# Fitting a minibinder to a YprB ribonuclease H-like domain-containing protein

Target sequence: MTAAKIVTLDIERIAGLAEVWDFKPDFIRPEAFREAPRTVCLAWKWLDKPDIEFSAEWLDGQEGMARKIHAILDEADYVVGWNSRRFDVKHLRTVLLEHGLTPPSPHVDIDLMVNVKREFDFLYNRMAYIADVLGLEGKDKTPPGLWSDLRSTDTGTVARAHAAMERYNRRDVELTEELFYLLRPWLRGMNLGLFEEDSDTIRCSNCGSDHVQYRGHAGNTTYRYRRFQCKACGKWGRDRNSFKSTATVGI

Starting binder sequence: GTYSVPELYEVLAKDDDGEIVTVLAVVVVRFDDDDDDDLLRVGIYPLSEDADSDDYDELMEEALAEFNR

Modelled complex:
Amino acid sequence: MTAAKIVTLDIERIAGLAEVWDFKPDFIRPEAFREAPRTVCLAWKWLDKPDIEFSAEWLDGQEGMARKIHAILDEADYVVGWNSRRFDVKHLRTVLLEHGLTPPSPHVDIDLMVNVKREFDFLYNRMAYIADVLGLEGKDKTPPGLWSDLRSTDTGTVARAHAAMERYNRRDVELTEELFYLLRPWLRGMNLGLFEEDSDTIRCSNCGSDHVQYRGHAGNTTYRYRRFQCKACGKWGRDRNSFKSTATVGI
Amino acid sequence: GTYSVPELYEVLAKDDDGEIVTVLAVVVVRFDDDDDDDLLRVGIYPLSEDADSDDYDELMEEALAEFNR
């Protein structure tokens, strides 16, 4: 139970459109690029709420989607995602700038891909692969032709493509949150203590539990600290203040 | 200096029979800060039919590496 606002989110983009004469040109004119890639939808889930939410340009318009993006990022203290620091969040900021919106209040990125690359030695650092290795239910593959279906003049084809994009987008958020719970004791970057009222109660900074077990010490060349393991999420932590220091240090 | 940017595009092109086809591909564009030319150096790397959206970042990195080889 925490006051921190934690959101898991994922975006989908439409591929650009380019007209070329053959598959092996050395050079083309810039006008061959008929449409740039763009973000067309996102799904998100607040950790403390059961529902996955969705916005898309075909539901809310581009400006409506941008305003929802702004509200989500402005509310969030932590944004959980897969490759979200370099990809999703940057693309979302670009949408905000394009629609003349001011920066939302800052959040902390909890990028699961970054954490997995740092802490583990998987054969591939792809979400679907890691989910499968960890025994999570997989997702359906994106069907071929989805992007050309989004550009179709047939309203039935477009409606089916919109429904497919929403389904895959929502499933990715579901899977990302499942990974978040599995990976939670290994993650860095969360401090829920910043959102708690002042108290003598010792709480895990990762999940907010007061069920901690002190075991051993942590330290550096100068200081020693009491160390604990959270019994709820499994994360290790330490006291902020040391109980021992030295008069000298090596360099 | 120069730099290259991969992005995902649907590409309209002619196949070996001269028919216009649409293929999903990574298109790498090279930019040269010193060159104001009207033409862009490119590489086009069609995706397999098996490619899934989870693979796209890796495929873009592979295409970029091949382009710069």
């Amino acid at each position: 139970m925490t006051a921190a606002k934690i959101v898991t989110l994922d975006i989908e983009r439409i591929a650009g459109l380019a007209e070329v004469w053959d598959f092996k040109p050395d050079f083309i004119r810039p006008e061959a690029f008929r449409e740039a890639p763009r973000t067309v939808c996102l799904a998100w889930k607040w950790l403390d709420k059961p529902d996955i939410e969705f916005s898309a340009e075909w539901l809310d318009g581009q400006e409506g989607m941008a305003r929802k993006i702004h509200a989500i990022l402005d509310e969030a203290d932590y944004v959980v995602g897969w490759n979200s620091r370099r990809f999703d969040v940057k693309h979302l900021r670009t949408v905000l700038l394009e629609h003349g919106l001011t920066p939302p209040s800052p959040h902390v990125d909890i990028d699961l891909m970054v954490n997995v690359k740092r802490e583990f030695d998987f054969l591939y650092n792809r979400m679907a692969y890691i989910a499968d290795v960890l025994g999570l239910e997989g997702k359906d593959k994106t069907p071929p032709g989805l992007w050309s279906d989004l550009r179709s003049t047939d309203t039935g084809t477009v409606a089916r493509a919109h429904a497919a994009m929403e389904r895959y987008n929502r499933r990715d958020v579901e899977l990302t949150e499942e990974l978040f719970y599995l990976l939670r004791p290994w993650l860095r970057g969360m401090n829920l203590g910043l959102f708690e009222e002042d108290s003598d109660t010792i709480r895990c900074s990762n999940c907010g539990s007061d069920h901690v077990q002190y075991r051993g010490h942590a330290g550096n060349t100068t200081y020693r600290y009491r160390r604990f393991q959270c019994k709820a999420c499994g994360k290790w932590g330490r006291d902020r203040n040391s109980f021992k220091s030295t008069a000298t240090v090596g360099i | 200096g120069t730099y290259s940017v991969p992005e995902l595009y649907e590409v309209l092109a002619k196949d070996d029979d001269g028919e216009i086809v649409t293929v999903l591909a990574v298109v790498v564009v090279r930019f040269d800060d010193d060159d104001d030319d009207d033409l862009l150096r490119v590489g086009i790397y069609p995706l397999s039919e098996d490619a899934d959206s989870d693979d796209y970042d890796e495929l873009m990195e592979e295409a970029l590496a091949e382009f710069n080889r």

The target is a YprB ribonuclease H-like domain-containing protein, and the binder has 69 residues. Every structure and binding outcome here comes from computation, not from experiment.

The binder's first strand pairs with the target strand running from Gly16 to Val20 through backbone hydrogen bonds. Its second strand meets target Phe23, Phe33 and Trp147, while a loop and the third strand follow the target from Pro25 to Pro30. The binder's helix faces a more polar patch that includes target Asn83, Arg126, Lys139 and Thr142.

Each round makes one binder mutation in the template, meaning the best design so far, and compares the two.

## The helix and the polar patch

Round 1. Is the p.Ser53Glu variant better than the template, worse, or tied?

Prediction: Tied. Binder Ser53 hydrogen-bonds to target Thr142. Glutamate gives up that bond and brings its negative charge near target Glu12 and Asp172. Elsewhere, binder Glu10 gains a hydrogen bond to target Ser148, which may offset the cost. The template keeps serine.

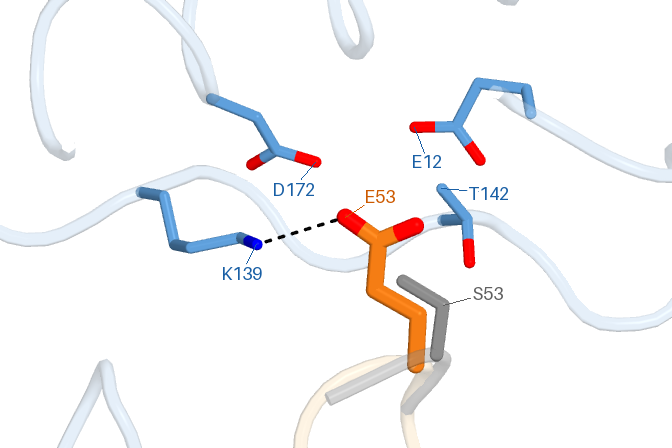
The p.Ser53Glu site, with the old side chain in gray, the new one in orange, and target Glu12, Lys139, Thr142 and Asp172 in blue. Each close-up shows one of several predicted models, with close polar atoms joined by dashes; some don't hold up in repeat predictions, and the text doesn't count them.

Round 2. Does p.Asp54Ser weaken or strengthen binding?

Prediction: Neither; modelled binding is steady. Binder Asp54 forms a salt bridge with target Lys139 but also lies near target Asp172. Serine simply rests against the lysine, so losing an attraction and a repulsion together may even out. Among other shifts, binder Glu7 gains a salt bridge to target Arg13 while binder Asp55 loses one to target Arg126. Asp54 stays.

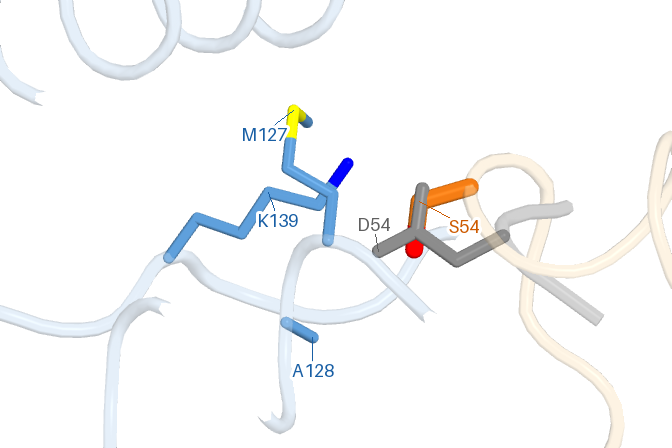
The p.Asp54Ser site beside target Met127, Ala128 and Lys139.

Round 3. Does p.Asp57Glu favour or disfavour binding?

Prediction: It is expected to do neither. The longer side chain keeps the hydrogen bond to target Asn83 and adds a salt bridge with target Arg86, while binder Lys14 loses contact with target Trp21. The bridge may be worth little because water also solvates both charges well. The template is unchanged.

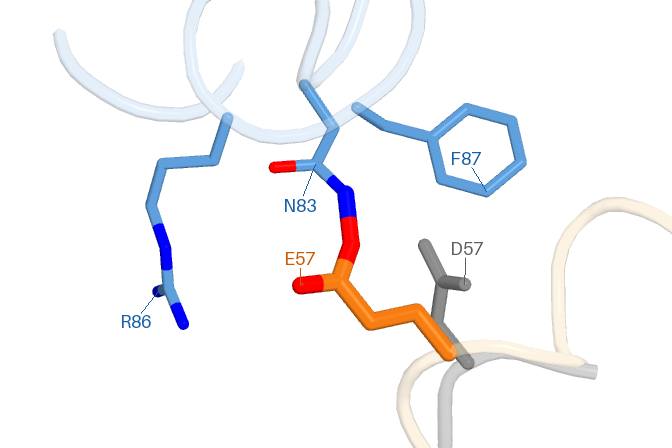
The p.Asp57Glu site with target Asn83, Arg86 and Phe87.

## The strands and their aromatic neighbours

Round 4. How would p.Ala13Gly change the interaction with the target?

Prediction: It would strengthen it in the model. Binder Ala13, on the first strand, sits against target Asp22 and Phe23, whereas glycine only grazes target Val20 and Phe23. Binder Glu7 gains a salt bridge to target Arg13, and binder Asp54 settles against target Lys139. Binder Leu12 and Lys14 lose their packing with target Leu17 and Trp21, respectively.

Removing the methyl group may relieve crowding or free the backbone to sit more comfortably, though the contacts do not establish either. The template now carries Gly13.

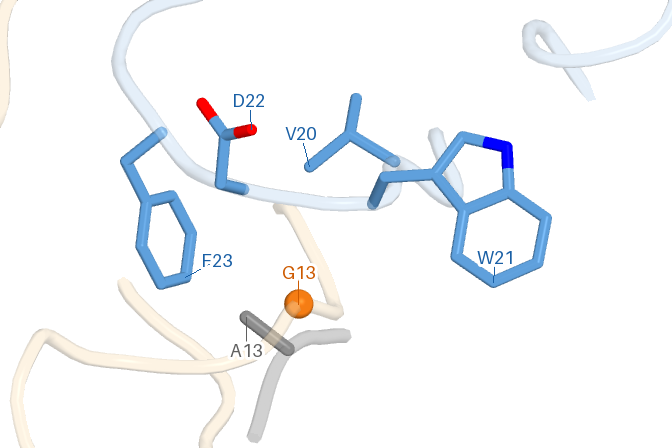
The p.Ala13Gly site alongside target Val20, Trp21, Asp22 and Phe23.

Round 5. Does p.Arg41Asn come out better, worse, or level?

Prediction: Level. Both side chains lie against target Phe27 from the binder's third strand, and asparagine adds a hydrogen bond to the backbone of target Asp26. Arginine's length and charge thus seem dispensable, but the extra bond brings no clear gain. Arg41 remains.

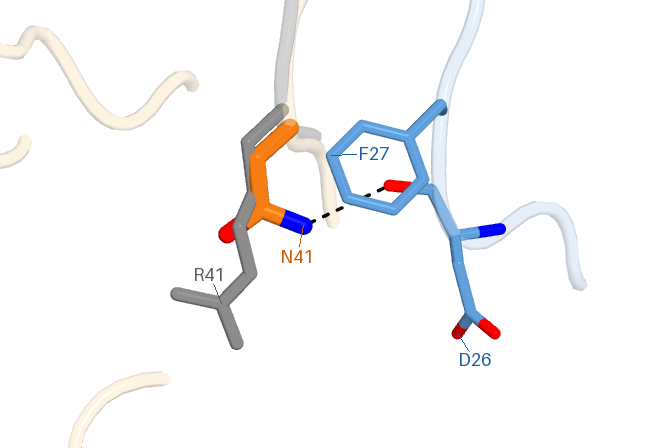
The p.Arg41Asn site next to target Asp26 and Phe27.

Round 6. Is binding stronger or weaker with p.Leu12Phe?

Prediction: Neither; computed binding holds steady. Binder Leu12 touches target Glu19, and its backbone pairs with target Ala18 and Val20. Phenylalanine preserves all this and spreads onto target Leu17, Ala18 and Arg34. Losses elsewhere, including binder Glu7's bridge to target Arg13 and binder Ile44's contact with target Phe23, may cancel the benefit. The mutation is not carried forward.

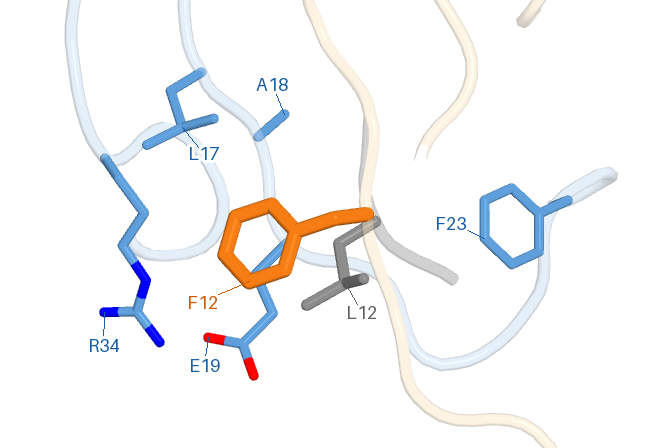
The p.Leu12Phe site among target Leu17, Ala18, Glu19, Phe23 and Arg34.

Round 7. Is p.Val27Tyr favourable or unfavourable for binding?

Prediction: It strongly disfavours modelled binding. Binder Val27, on the second strand, nestles against target Phe33. With tyrosine, the binder cannot be placed reliably on the target, so there are no new contacts to interpret. A plausible reading is that the large, hydroxyl-tipped ring does not fit a nonpolar space suited to valine. Val27 is retained.

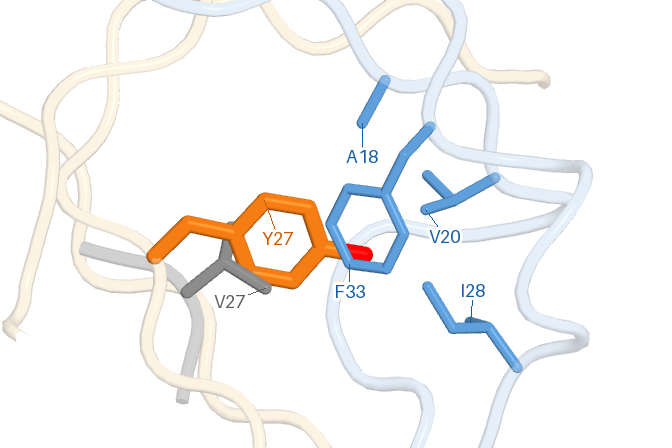
The p.Val27Tyr site with target Ala18, Val20, Ile28 and Phe33.

Round 8. What would p.Leu24Ile do to the interaction?

Prediction: It likely wouldn't change it. In this template, binder Leu24 just brushes target Ala15, while isoleucine reaches from the second strand to target Pro144 and Trp147. Other contacts go, including that between binder Leu8 and target Ala15, which suggests a trade with no net benefit. Leucine stays.

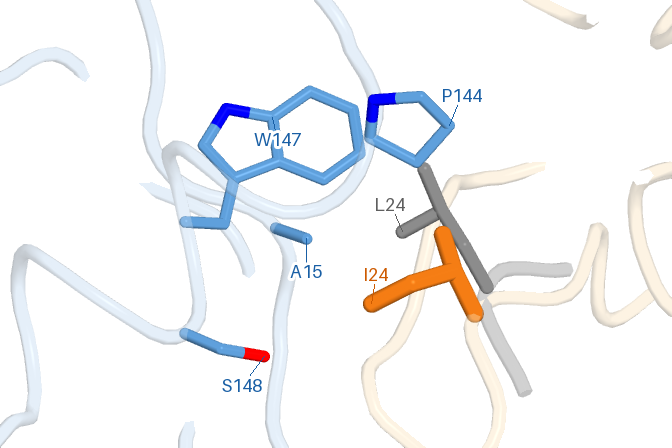
The p.Leu24Ile site near target Ala15, Pro144, Trp147 and Ser148.

Round 9. Which label fits p.Leu8Gln: better, worse, or tie?

Prediction: Worse. Both residues contact target Ala15 and hydrogen-bond through the backbone to target Gly16, so the local contacts do not explain the drop. Partly burying a polar amide in place of leucine may be costly. Binder Asp54 also comes near the like charge of target Asp10, which could contribute. The template keeps Leu8.

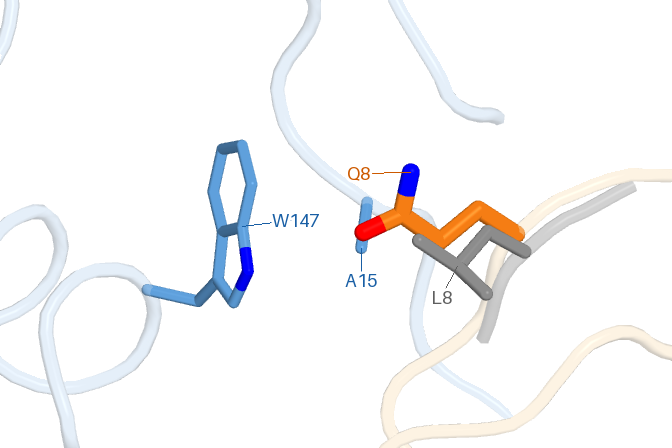
The p.Leu8Gln site with target Ala15 and Trp147.

Round 10. Does p.Glu10Asp strengthen or weaken binding?

Prediction: Neither; expected binding is about the same. Aspartate retains the backbone bonds to target Gly16 and Ala18 and the salt bridge with target Arg151. It no longer reaches target Trp147, but hydrogen-bonds to target Ser148. Either acid appears able to do the job, and Glu10 remains.

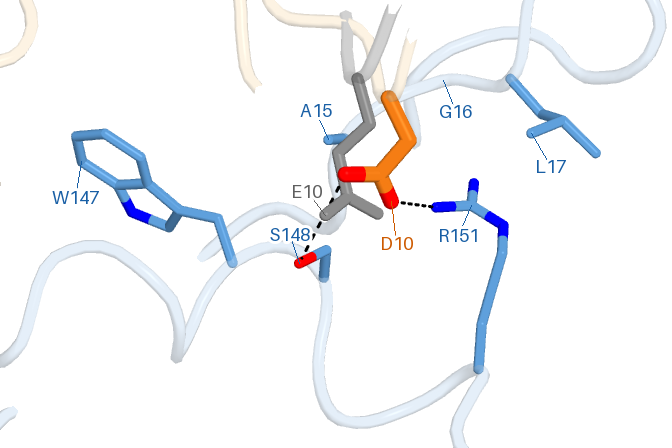
The p.Glu10Asp site with target residues including Gly16, Trp147, Ser148 and Arg151.

## The helix near target Asn83 and Trp147

Round 11. Does p.Asp57Asn help or hinder binding?

Prediction: It does neither in the model. The hydrogen bond to target Asn83 disappears, leaving asparagine in only faint contact with target Asn83 and Phe87. Binder Glu61 also loses a salt bridge to target Arg86. Since aspartate, glutamate and asparagine fare alike, position 57 probably contributes little. Asp57 is kept.

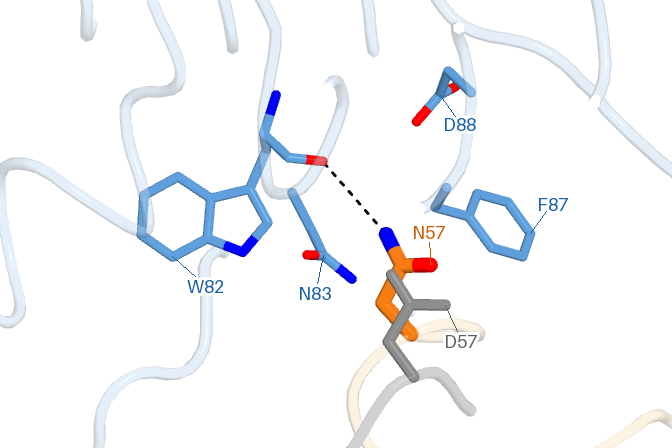
The p.Asp57Asn site beside target Trp82, Asn83, Phe87 and Asp88.

Round 12. How would p.Tyr56Arg affect the interaction?

Prediction: It would probably leave it unchanged. Binder Tyr56 leans on target Trp147, whereas arginine lies against target Phe87, and binder Glu61 again loses its bridge to target Arg86. Arginine's flat, charged tip can suit an aromatic ring, so one partner may substitute for the other. Tyrosine stays.

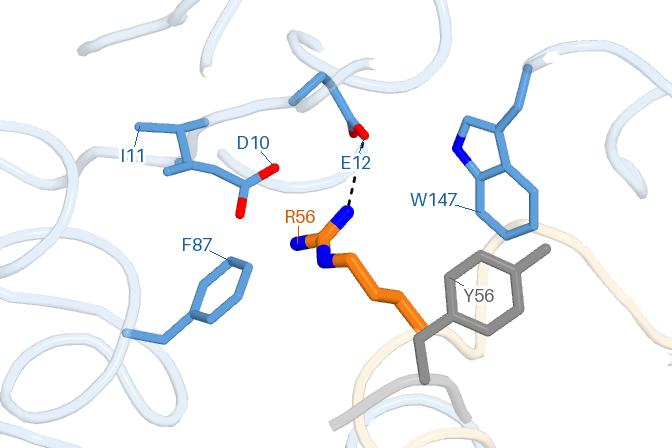
The p.Tyr56Arg site with target Asp10, Ile11, Glu12, Phe87 and Trp147.

## Across the strands and helix

Round 13. Is the p.Leu12Thr variant better, worse, or tied?

Prediction: Better. Threonine keeps the backbone hydrogen bonds to target Ala18 and Val20 and gives up leucine's contact with target Glu19. No added contact accounts for the gain. Threonine branches at its beta carbon and favours strand geometry, so it may steady the pairing. That would fit phenylalanine's tie here despite its broader contact. Thr12 joins Gly13 in the template.

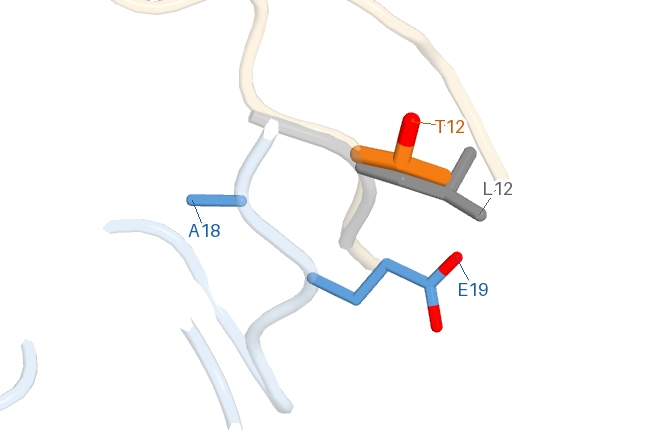
The p.Leu12Thr site opposite target Ala18 and Glu19.

Round 14. On this template, does p.Ser53Glu weaken or strengthen binding?

Prediction: Neither; modelled binding is steady, as in round 1. Glutamate again trades the hydrogen bond to target Thr142 for a place near target Glu12 and Asp172. Other contacts also go, including binder Glu58's salt bridge to target Arg126. Nothing visibly compensates this time, suggesting that these helix contacts carry little weight. Ser53 remains.

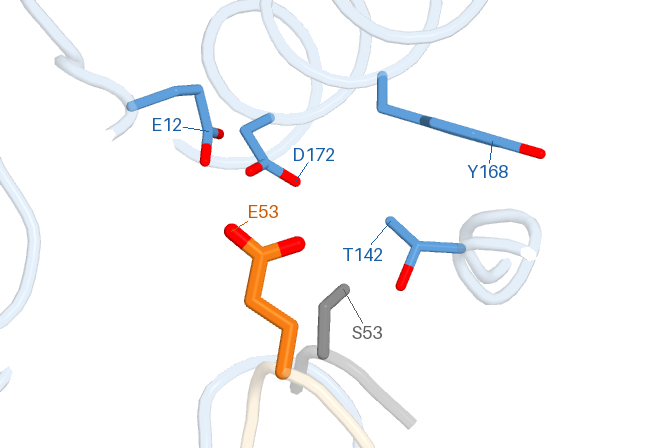
The p.Ser53Glu site with target Glu12, Thr142, Tyr168 and Asp172.

Round 15. Does p.Phe31Ile favour or disfavour binding?

Prediction: Neither effect is expected. Position 31 lies on the binder's second strand, where neither side chain makes lasting contact with the target. Exchanging one nonpolar residue for another away from the interface plausibly changes little. The template keeps Phe31.

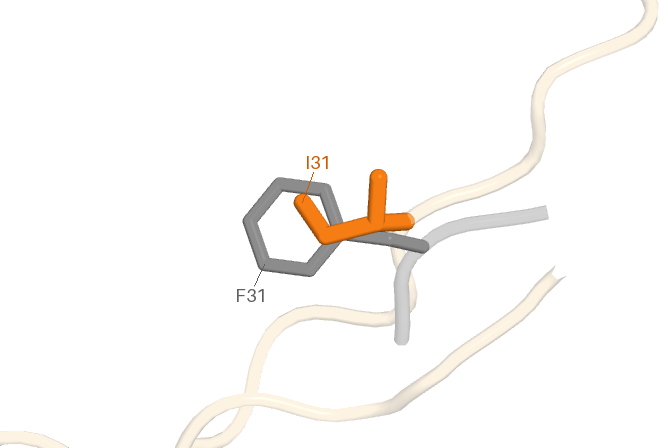
The p.Phe31Ile site, with no target residue near enough to be drawn.

## The whole interface

The best design carries p.Leu12Thr + p.Ala13Gly. It is predicted to bind better than the starting design, and its interface is modelled with confidence.

Final binder sequence: GTYSVPELYEVTGKDDDGEIVTVLAVVVVRFDDDDDDDLLRVGIYPLSEDADSDDYDELMEEALAEFNR

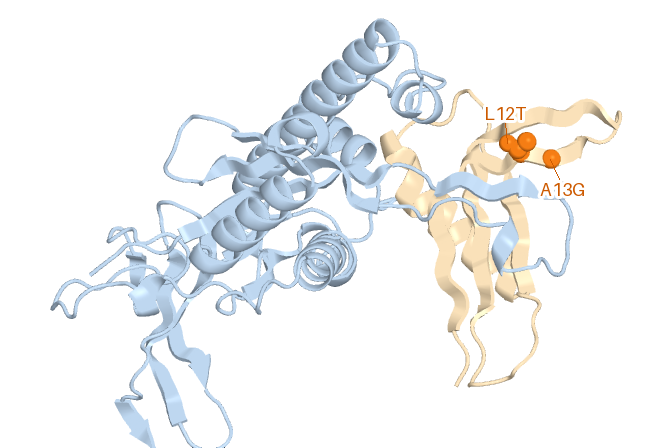
The final complex, with the target in pale blue, the binder in pale orange, and the side chains changed by p.Leu12Thr + p.Ala13Gly as orange spheres.

## What this target wants from a binder

The predictions favour a strand whose backbone pairs with target Gly16, Ala18, Val20 and Trp21 through binder positions 8, 10, 12 and 14. Along it, they prefer leucine to glutamine at 8, threonine to leucine or phenylalanine at 12, and glycine to alanine at 13. Either acid at 10 serves target Arg151.

The models also place nonpolar side chains around the target's rings: binder Tyr9, Val27, Val29 and Leu40 meet target Phe33, and binder Val11, Val21, Val23 and Ile44 meet target Phe23. Of these, only position 27 is tested, and compact valine is strongly preferred to tyrosine. The backbones of binder Leu40 and Val42 add hydrogen bonds to target Ile28 and Asp26.

Binder positions 24, 31 and 41, and helix positions 53, 54, 56 and 57, tolerate the mutations tried without improving. The predictions argue against a bulky ring at 27, a polar amide at 8, and assuming that an extra contact makes a better design. Both computed gains come from smaller side chains on the paired strand.